# A nanobody against an ArsR-type helix-turn-helix protein

The target is an ArsR-type helix-turn-helix protein from Actinomycetes, possibly one domain of a longer chain. The starting nanobody lies along a helix near its C-terminus, where small nonpolar side chains sit among charged ones.

Target sequence: MLRTPTDETRLRILAWLKEPPAAADGVTADAVAERFSLPRPVAVTHLRLLEATGMLRTSRSAGRVRYHRDDVRIAEVARMFEKGW

Starting nanobody: EVQLQESGGGLVQAGGSLRLSCAASGSISSDDDMGWYRQAPGKQREVVAVISDGGSASYVDSVKGRFTISRDNAKNTVYLQMNSLKPEDTAVYYCNVVNIVTITLGEWGKGTLVTVSS

Predicted starting complex, target first:
């Protein structure tokens, strides 16, 4: 089995975003920090890295940023790295 | 270890429709999405559509409203209904499993050729 290029915590965040209600509504940085017992700045760092790679997209609701999976982009990233780097 | 076989490709005139099938032999994990990809001559293989084990579908912009991905878990089969086909849809179409925990793909099948004439 090949090692993934993505941090284990970030992979766990992506997996959680598959589950309702997070899959439907997205998540805030506070929700991630609480869910994974992370300091909020650490949670923000993970989310920003996932957004920068295109695996998450953001929306604004009630003045809060919510992060959503971008499943098409995840499938494209998997293709891009299928042979390793 | 999943082996995949694509079928349903062919020659069709612009504006026409085709339905592709992707039969899987072996177990597909509940952590796996299924995706359709395509590769036009001289171009990179690109994602077209993705569907989760629960049936949630996503599409690239160029096919939204024209293509529909679906799955039949009882038959272990994924489909791509392609409507309003354009010459730029001409490609070899492949399906694959996308492991969303490891961000990896399974093994590619032979694909199925779709040719759209003007």
């Amino acid at each position: 089995m090949l090692r993934t290029p993505t941090d284990e915590t970030r992979l766990r965040i992506l997996a959680w975003l598959k589950e309702p209600p997070a899959a439907a509504d997205g998540v805030t940085a506070d929700a991630v920090a609480e869910r994974f017992s992370l300091p909020r700045p650490v949670a923000v760092t993970h989310l920003r890295l996932l957004e920068a790679t295109g695996m998450l997209r953001t929306s604004r609701s009630a003045g809060r940023v919510r992060y959503h999976r971008d499943d098409v982009r995840i499938a494209e990233v998997a293709r891009m790295f299928e042979k390793g780097w | 270890e999943v082996q995949l076989q694509e079928s349903g490709g062919g020659l069709v005139q612009a504006g026409g429709s085709l339905r592709l099938s992707c039969a899987a032999s072996g177990s597909i994990s509940s952590d796996d999405d299924m995706g359709w990809y395509r590769q036009a001559p001289g171009k990179q293989r690109e994602v077209v559509a993705v569907i989760s084990d629960g049936g949630s579908a996503s599409y690239v912009d160029s096919v939204k409203g024209r293509f529909t991905i679906s799955r039949d878990n009882a038959k272990n089969t994924v489909y791509l209904q392609m409507n309003s086909l354009k010459p730029e849809d001409t490609a070899v179409y492949y399906c694959n499993v996308v492991n969303i925990v490891t961000i990896t793909l399974g093994e590619w099948g032979k694909g199925t050729l779709v040719t759209v004439s003007s």

Residues are numbered sequentially along each chain, not by an antibody scheme. All structures here are predictions, and each swap's effect is inferred from the modelled interface rather than measured.

At the start, the binder's framework and CDR2 cover the target helix from Asp71 to Glu82, with framework Trp108 hydrogen-bonding to Glu82. CDR3 lies against the same helix and reaches the target's Leu11 and Lys18. The binder's Asp33 and Asp53 form salt bridges with Lys18, and Asp33 also pairs with the target's Arg69.

## CDR2 and CDR3 along the helix

Step 1 swaps Val98→Ile and Thr104→Ser in CDR3. Val98 rests on the target's Ala75, while Thr104 grazes Ala78. The pair is expected to make little difference, so the starting design stays. Ile98 keeps the Ala75 contact and Ser104 only brushes the target's Arg3 and Ala78, leaving the chemistry much as it was.

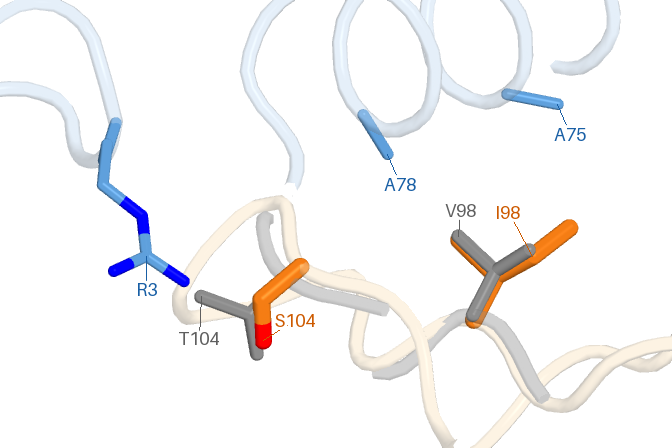
Val98→Ile and Thr104→Ser near target Arg3, Ala75 and Ala78, with old side chains gray, new ones orange and target residues blue. The close-ups each come from a single predicted structure, whose polar contacts are dashed; the text follows the consensus of the predictions, so the two can differ.

Step 2 combines Val50→Phe, Ile100→Glu and Thr102→Leu. Val50 in CDR2 lies against the target's Asp71 and Val72, Ile100 leans on Lys18, and Thr102 has no lasting partner. These swaps are expected to hurt, and no reliable binding pose emerges. A ring at 50 may crowd the helix, or a carboxylate at 100 may sit too near Asp71.

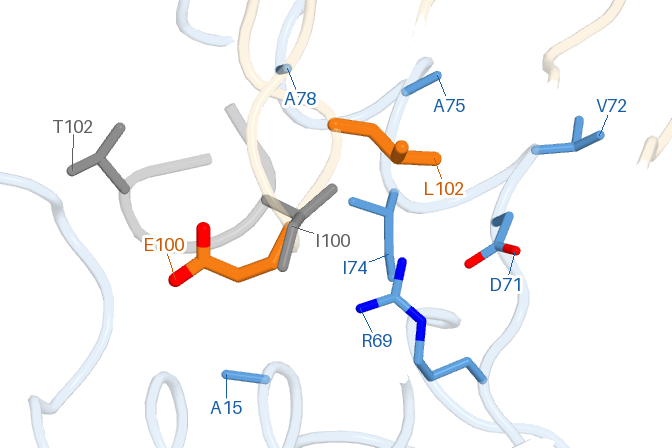
Thr102→Leu and Ile100→Glu, overlaid on the earlier pose near target Arg69, Asp71 and Ile74.

Step 3 tries Val98→Arg and Thr104→Gly, replacing the residues that meet the target's Ala75 and skim Ala78. This is expected to hurt badly. The complex has no dependable arrangement, perhaps because a long, charged side chain suits the small nonpolar patch poorly, or because glycine loosens the loop.

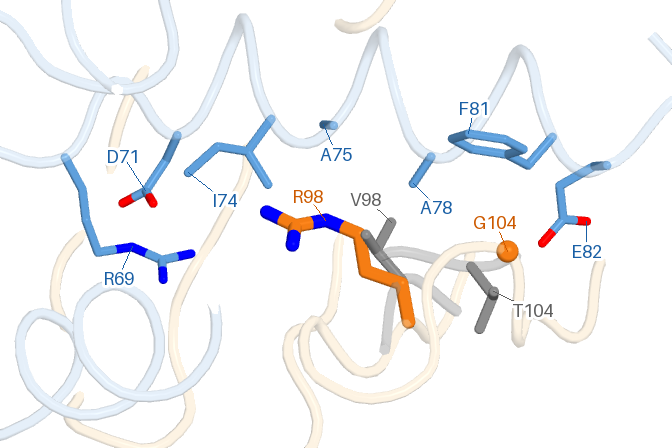
Val98→Arg and Thr104→Gly near target Ile74, Ala75 and Ala78.

In step 4, Val50→Asn and Ile100→Lys replace the side chains against the target's Asp71 and Val72 and against Lys18. The change is expected to hurt. Placement becomes uncertain; both swaps give up a nonpolar contact, and Lys100 would bring positive charge toward Lys18 and Arg69.

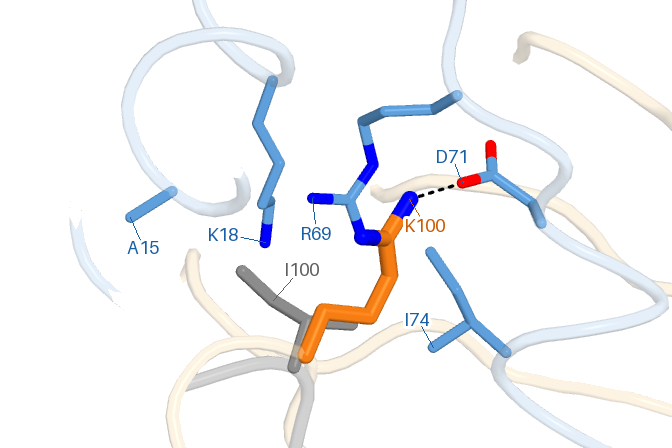
Ile100→Lys near target Lys18, Arg69 and Asp71.

Step 5 makes Ser52→Asn and Thr102→Ser, at two positions with no consistent target contact. Neither help nor harm is expected, and the starting design stands. Asn52 grazes the target's Arg69 and Asp71, Ser102 grazes Trp85, and the binder's Val47 picks up Ala75. These additions are probably too light to matter.

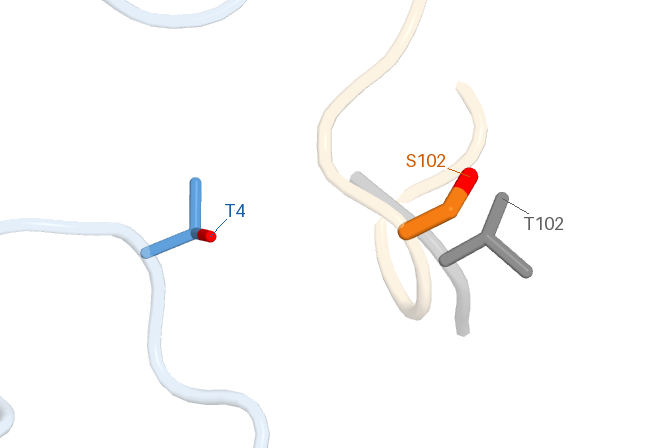
Thr102→Ser near target Thr4.

Step 6 is a single swap, Ile100→Leu, at the residue leaning on the target's Lys18. It is expected to help greatly, and this becomes the best design so far. Leu100 nestles against the target's Asp71, Ile74 and Ala75 and makes a backbone hydrogen bond with Arg69. The binder's Ser30 loses its bond to Lys18, and Asp33 gives up Arg69 but also escapes the like charge of Asp71. Leucine branches one carbon farther from the backbone than isoleucine, which may let it fit the helix more closely.

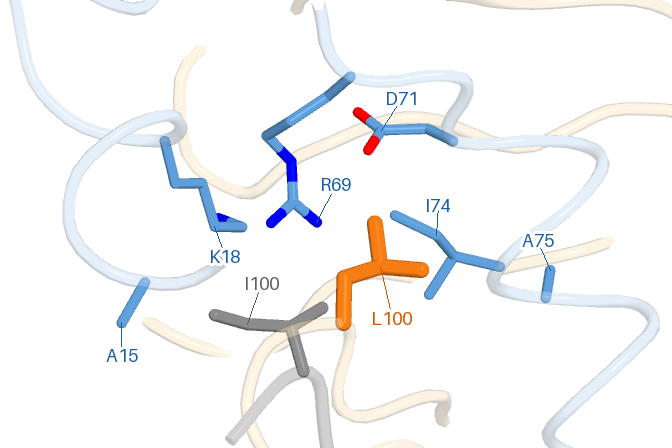
Ile100→Leu among target Lys18, Arg69, Asp71, Ile74 and Ala75.

## The CDR3 tip and CDR1

Step 7, built on Leu100, introduces Tyr59→Arg and Ile103→Trp. Tyr59 skims the target's Val72, and Ile103 now sits among Met55, Ile74, Val77 and Ala78. The pair is expected to hurt severely. No trustworthy pose remains. A rigid double ring may not fit where isoleucine did, though the new charge at 59 could also be responsible.

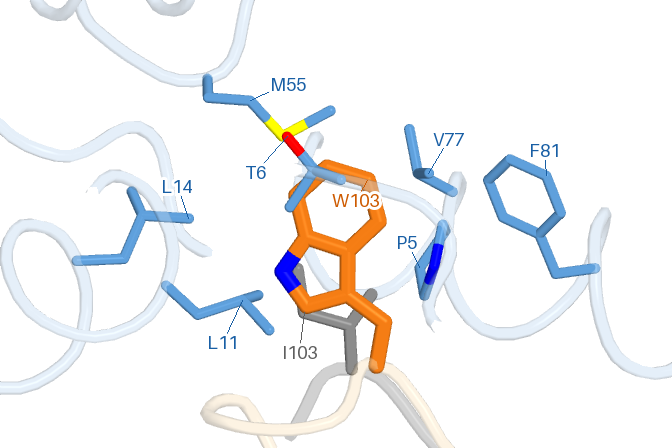
Ile103→Trp near target Leu11, Met55 and Val77.

Step 8 brings Asp33→Ile, Thr102→Ile and Ile103→Arg. Asp33 holds a salt bridge to the target's Lys18, Thr102 is free, and Ile103 occupies the nonpolar patch around Met55 and Ile74. Together they are expected to help, and all three carry forward.

The pose shifts. Ile33 settles against the target's Asp71 and Ile74, while Ile102 grazes Arg3. Arg103 lies along Met55 and Trp85 and hydrogen-bonds to Thr6 and the backbones of Thr4 and Trp85, despite the nearby positive charge of Arg3. The binder's Val98 moves from Ala75 to Ala78 and Trp85, and Val47 gains Ala75; Tyr37 loses its bond to Ala75, and Asp53 its bridge to Lys18. Arginine's flexible stem and polar tip plausibly suit a nonpolar patch rimmed by exposed backbone, but no single swap can take the credit.

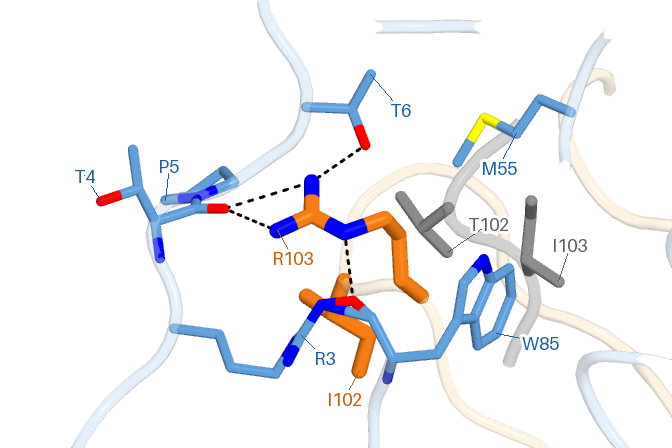
Ile103→Arg and Thr102→Ile near target Arg3, Thr4, Thr6, Met55 and Trp85, with the old binder overlaid on the new pose.

Step 9 pairs Val50→Pro with Tyr59→Arg. Val50 still covers the target's Asp71 and Val72, and Tyr59 lightly meets Val72. A large amount of harm is expected. The binder finds no settled position, possibly because proline removes a backbone hydrogen-bond donor from its strand. Arg59, shared with step 7, is also a suspect.

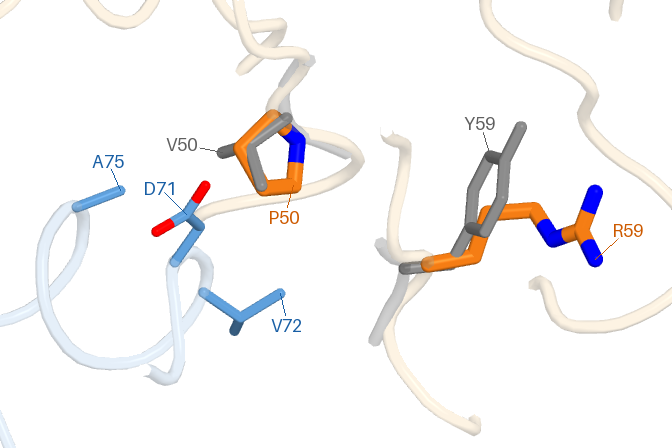
Val50→Pro and Tyr59→Arg, overlaid on the earlier pose near target Asp71, Val72 and Ala75.

Step 10 makes Asp32→Pro and Ile102→Met. Asp32 has no regular partner, and Ile102 just reaches the target's Arg3. These swaps are expected to help, and both join the best design so far. Met102 stretches across the target's Arg3 and Pro5. Pro32 stays clear of the target, but its neighbor Asp31 now lies against Lys18 and forms salt bridges with Lys18 and Arg69. Proline may hold CDR1 in a shape that presents Asp31, while methionine adds reach.

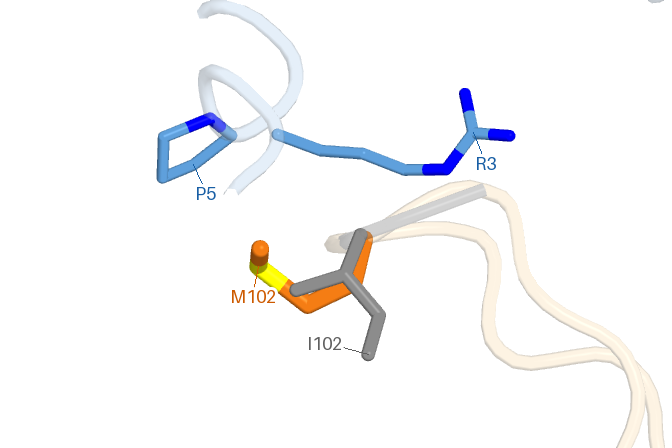
Ile102→Met beside target Arg3 and Pro5.

## Around the target's N-terminal loop

Step 11 tests Val98→Ile, Met102→Ile and Thr104→Asp. Val98 rests on the target's Ala78, Met102 on Arg3 and Pro5, and Thr104 brushes Arg3 and Trp85. The combination is expected to hurt. Yet Ile98 spreads over Ile74, Ala75, Ala78 and Trp85, and Asp104 bridges to Arg3, contacts Lys83 and bonds to the Gly84 backbone. Ile102 only grazes Arg3 and Gly84. Losing methionine's contact may outweigh the gains, though the contacts alone do not explain the result.

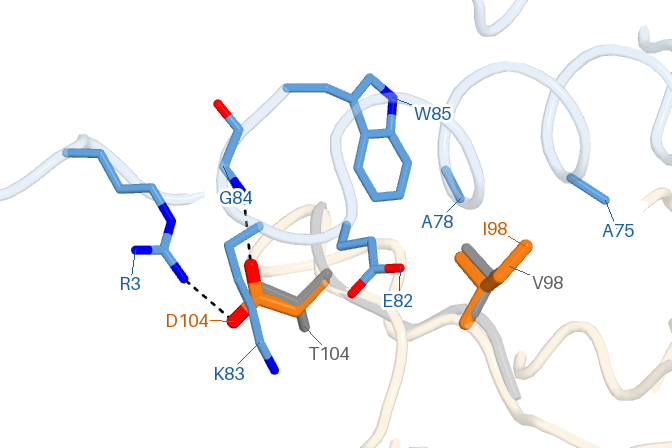
Val98→Ile and Thr104→Asp near target Arg3, Ala78, Lys83 and Trp85.

Step 12 combines Val50→His, Tyr59→Met and Leu100→Asn. The first two positions meet the target's Val72, with Val50 also on Asp71. Leu100 now lies against Met55 and Ile74 and makes a backbone hydrogen bond with Thr6. The set is expected to hurt heavily. No credible pose is found, and polar groups at two nonpolar contact positions are a likely cause.

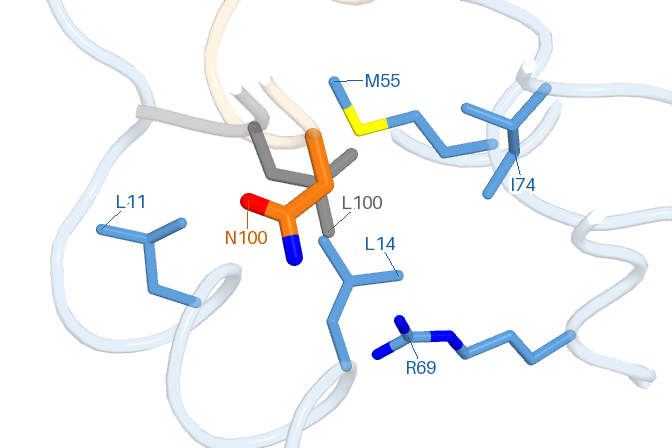
Leu100→Asn, overlaid on the earlier pose near target Leu14, Met55 and Ile74.

Step 13 changes only Val101→Asn. Val101 presses against the target's Leu11, and its backbone makes two hydrogen bonds with Thr6. This swap is expected to hurt a great deal. The pose shifts, and Asn101 scarcely reaches Leu11 and lacks the Thr6 bonds. The binder's Leu100 trades Thr6 and Met55 for Leu14, and Met102 loses Arg3. Valine's nonpolar contact seems to hold this stretch of CDR3 against the target's N-terminal loop.

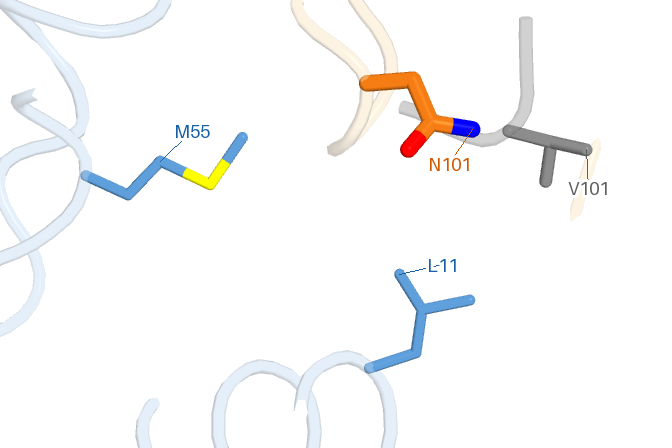
Val101→Asn near target Leu11 and Met55, with the old binder overlaid on the new pose.

In step 14 the swaps are Ser52→Leu, Leu100→Asn and Arg103→Gly. Ser52 skims the target's Lys18 and Asp71. Leu100 and Arg103 both contact Met55 and bond to Thr6, with Leu100 also on Ile74 and Arg103 bonded to Thr4. Together the swaps are expected to hurt sharply. The pose is no longer well defined, probably because both side chains covering Met55 go at once.

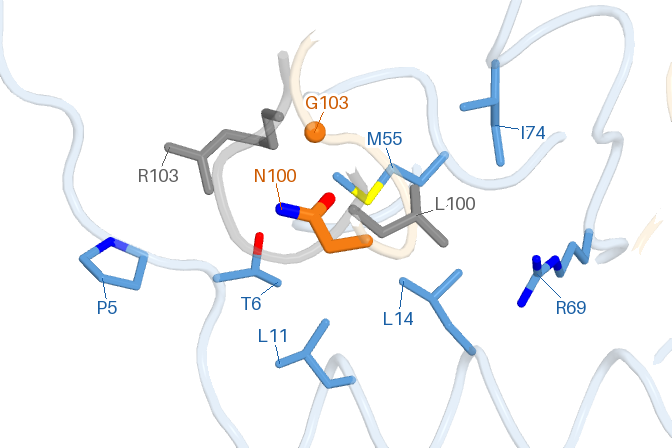
Arg103→Gly and Leu100→Asn, overlaid on the earlier pose near target Thr6, Met55 and Ile74.

## CDR2, CDR1 and the flanks of CDR3

Step 15 makes Asp53→Gly and Met102→Ile. In the best design so far, Asp53 again bridges to the target's Lys18, and Met102 spans Arg3 and Pro5. The pair is expected to hurt badly. Gly53 holds nothing and Ile102 only brushes Arg3, although the binder's Tyr37 gains Arg79. Weakening two separate anchors could account for the size of the loss.

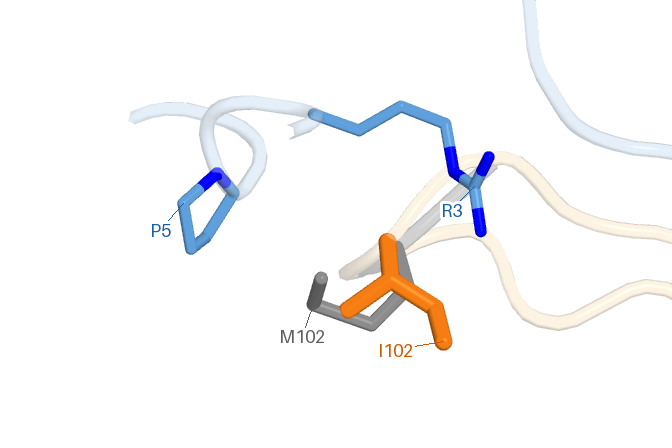
Met102→Ile beside target Arg3 and Pro5.

Step 16 takes Val98→Ile with Met102→Ile, replacing the residues on the target's Ala78 and on Arg3 and Pro5. This is expected to hurt. Ile98 covers Ile74, Ala75 and Ala78, and the binder's Tyr37 contacts Arg79 and bonds to the Ala75 backbone. Ile102 again misses Pro5, which suggests that a shorter, branched side chain serves this position less well.

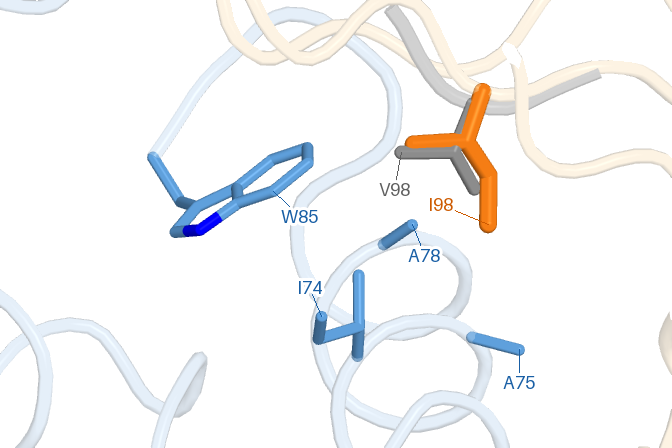
Val98→Ile near target Ile74, Ala75, Ala78 and Trp85.

Step 17 combines Ser52→Leu, Asp53→Gly and Val101→Glu. Ser52 grazes the target's Lys18 and Asp71, Asp53 pairs with Lys18, and Val101 holds Thr6 and Leu11. The swaps are expected to do serious harm. They leave no convincing pose. A charge beside Leu11 would fit the sensitivity seen in step 13, but the CDR2 swaps may contribute.

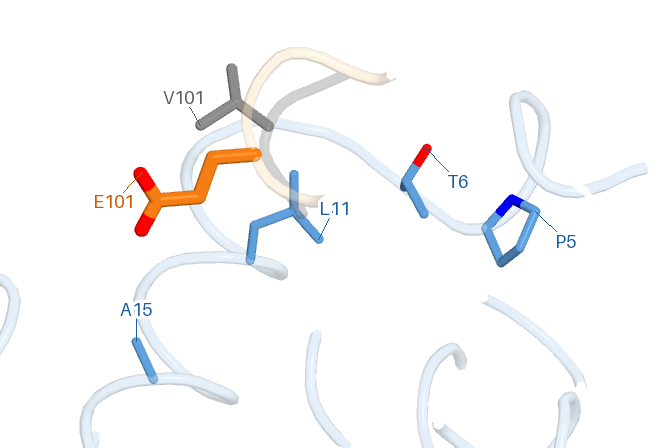
Val101→Glu near target Pro5, Thr6 and Leu11.

Step 18 tries Ser52→Asn and Val98→Ile, where serine skims the target's Lys18 and Asp71 and valine rests on Ala78. The expected effect is about nil, and neither swap is kept. Asn52 contacts Lys18 and bonds to Asp71, Ile98 touches Ile74, Ala75, Ala78 and Trp85, and the binder's Tyr37 gains the same contacts as in step 16. The extra contacts bring no evident benefit. Since Ile98 is tolerated here and in step 1, Met102→Ile is the likelier source of harm in steps 11 and 16.

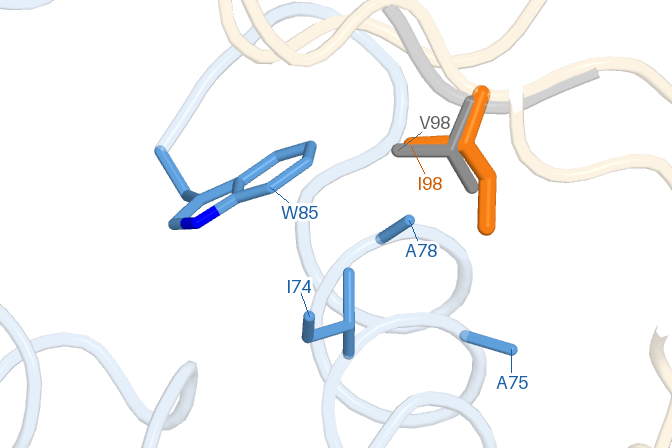
Val98→Ile among target Ile74, Ala75, Ala78 and Trp85.

Step 19 introduces Asp31→Arg, Ile33→Leu and Leu100→Arg. Asp31 bridges the target's Lys18 and Arg69, Ile33 lies on Asp71 and Ile74, and Leu100 holds Thr6, Met55 and Ile74. The three are expected to hurt severely. The binder cannot be placed with any certainty. Arg31 would face two positive residues, and Arg100 would put charge into a nonpolar contact.

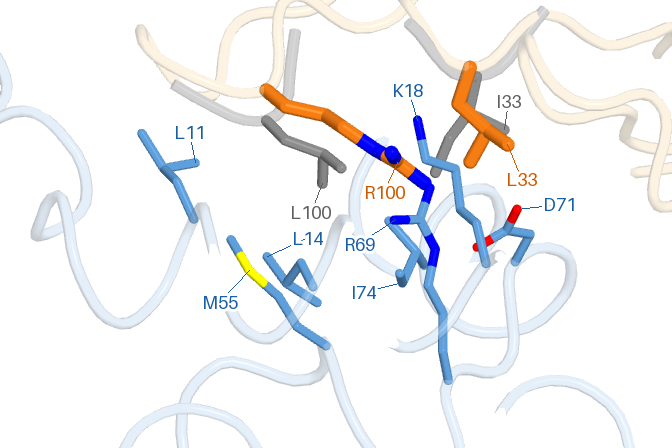
Leu100→Arg and Ile33→Leu, overlaid on the earlier pose near target Met55, Asp71 and Ile74.

## The whole interface

The best design overall comes from step 10 and carries Asp32→Pro, Asp33→Ile, Ile100→Leu, Thr102→Met and Ile103→Arg. Its interface is confidently modelled, and it is predicted to bind far better than the starting nanobody.

Final nanobody: EVQLQESGGGLVQAGGSLRLSCAASGSISSDPIMGWYRQAPGKQREVVAVISDGGSASYVDSVKGRFTISRDNAKNTVYLQMNSLKPEDTAVYYCNVVNLVMRTLGEWGKGTLVTVSS

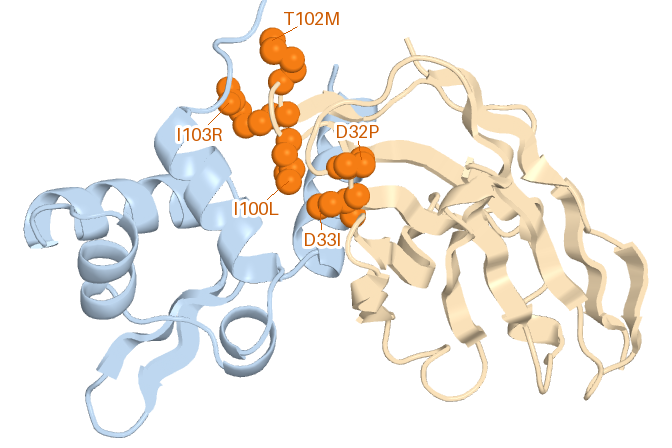
The final complex, with the target pale blue, the binder pale orange and side chains that differ from the start as orange spheres.

The predictions favor a nonpolar center on the binder: Leu100 against the target's Met55 and Ile74, Val101 against Leu11, and Ile33 against Asp71 and Ile74. Single swaps support Leu100 and Val101 directly, while the other preferences rest on combined changes. Val50 and Val98 cover the helix alongside framework Tyr37, Arg45, Val47 and Trp108.

At the target's N-terminal loop, the favored side chains are long and flexible, with Met102 over Arg3 and Pro5 and Arg103 bonding to Thr4 and Thr6. Facing the target's Lys18 and Arg69, the predictions favor acids, Asp31 for both and Asp53 for Lys18, with proline at 32.

They disfavor polar or charged side chains at 100 and 101, and a return to isoleucine at 102. Designs that replace Val50 or Tyr59, put arginine at 98, put tryptophan or glycine at 103, or remove either acid also fare poorly, though always with other swaps alongside. Small changes at 52, 98 and 104 can be tolerated, but added contacts there bring no predicted gain.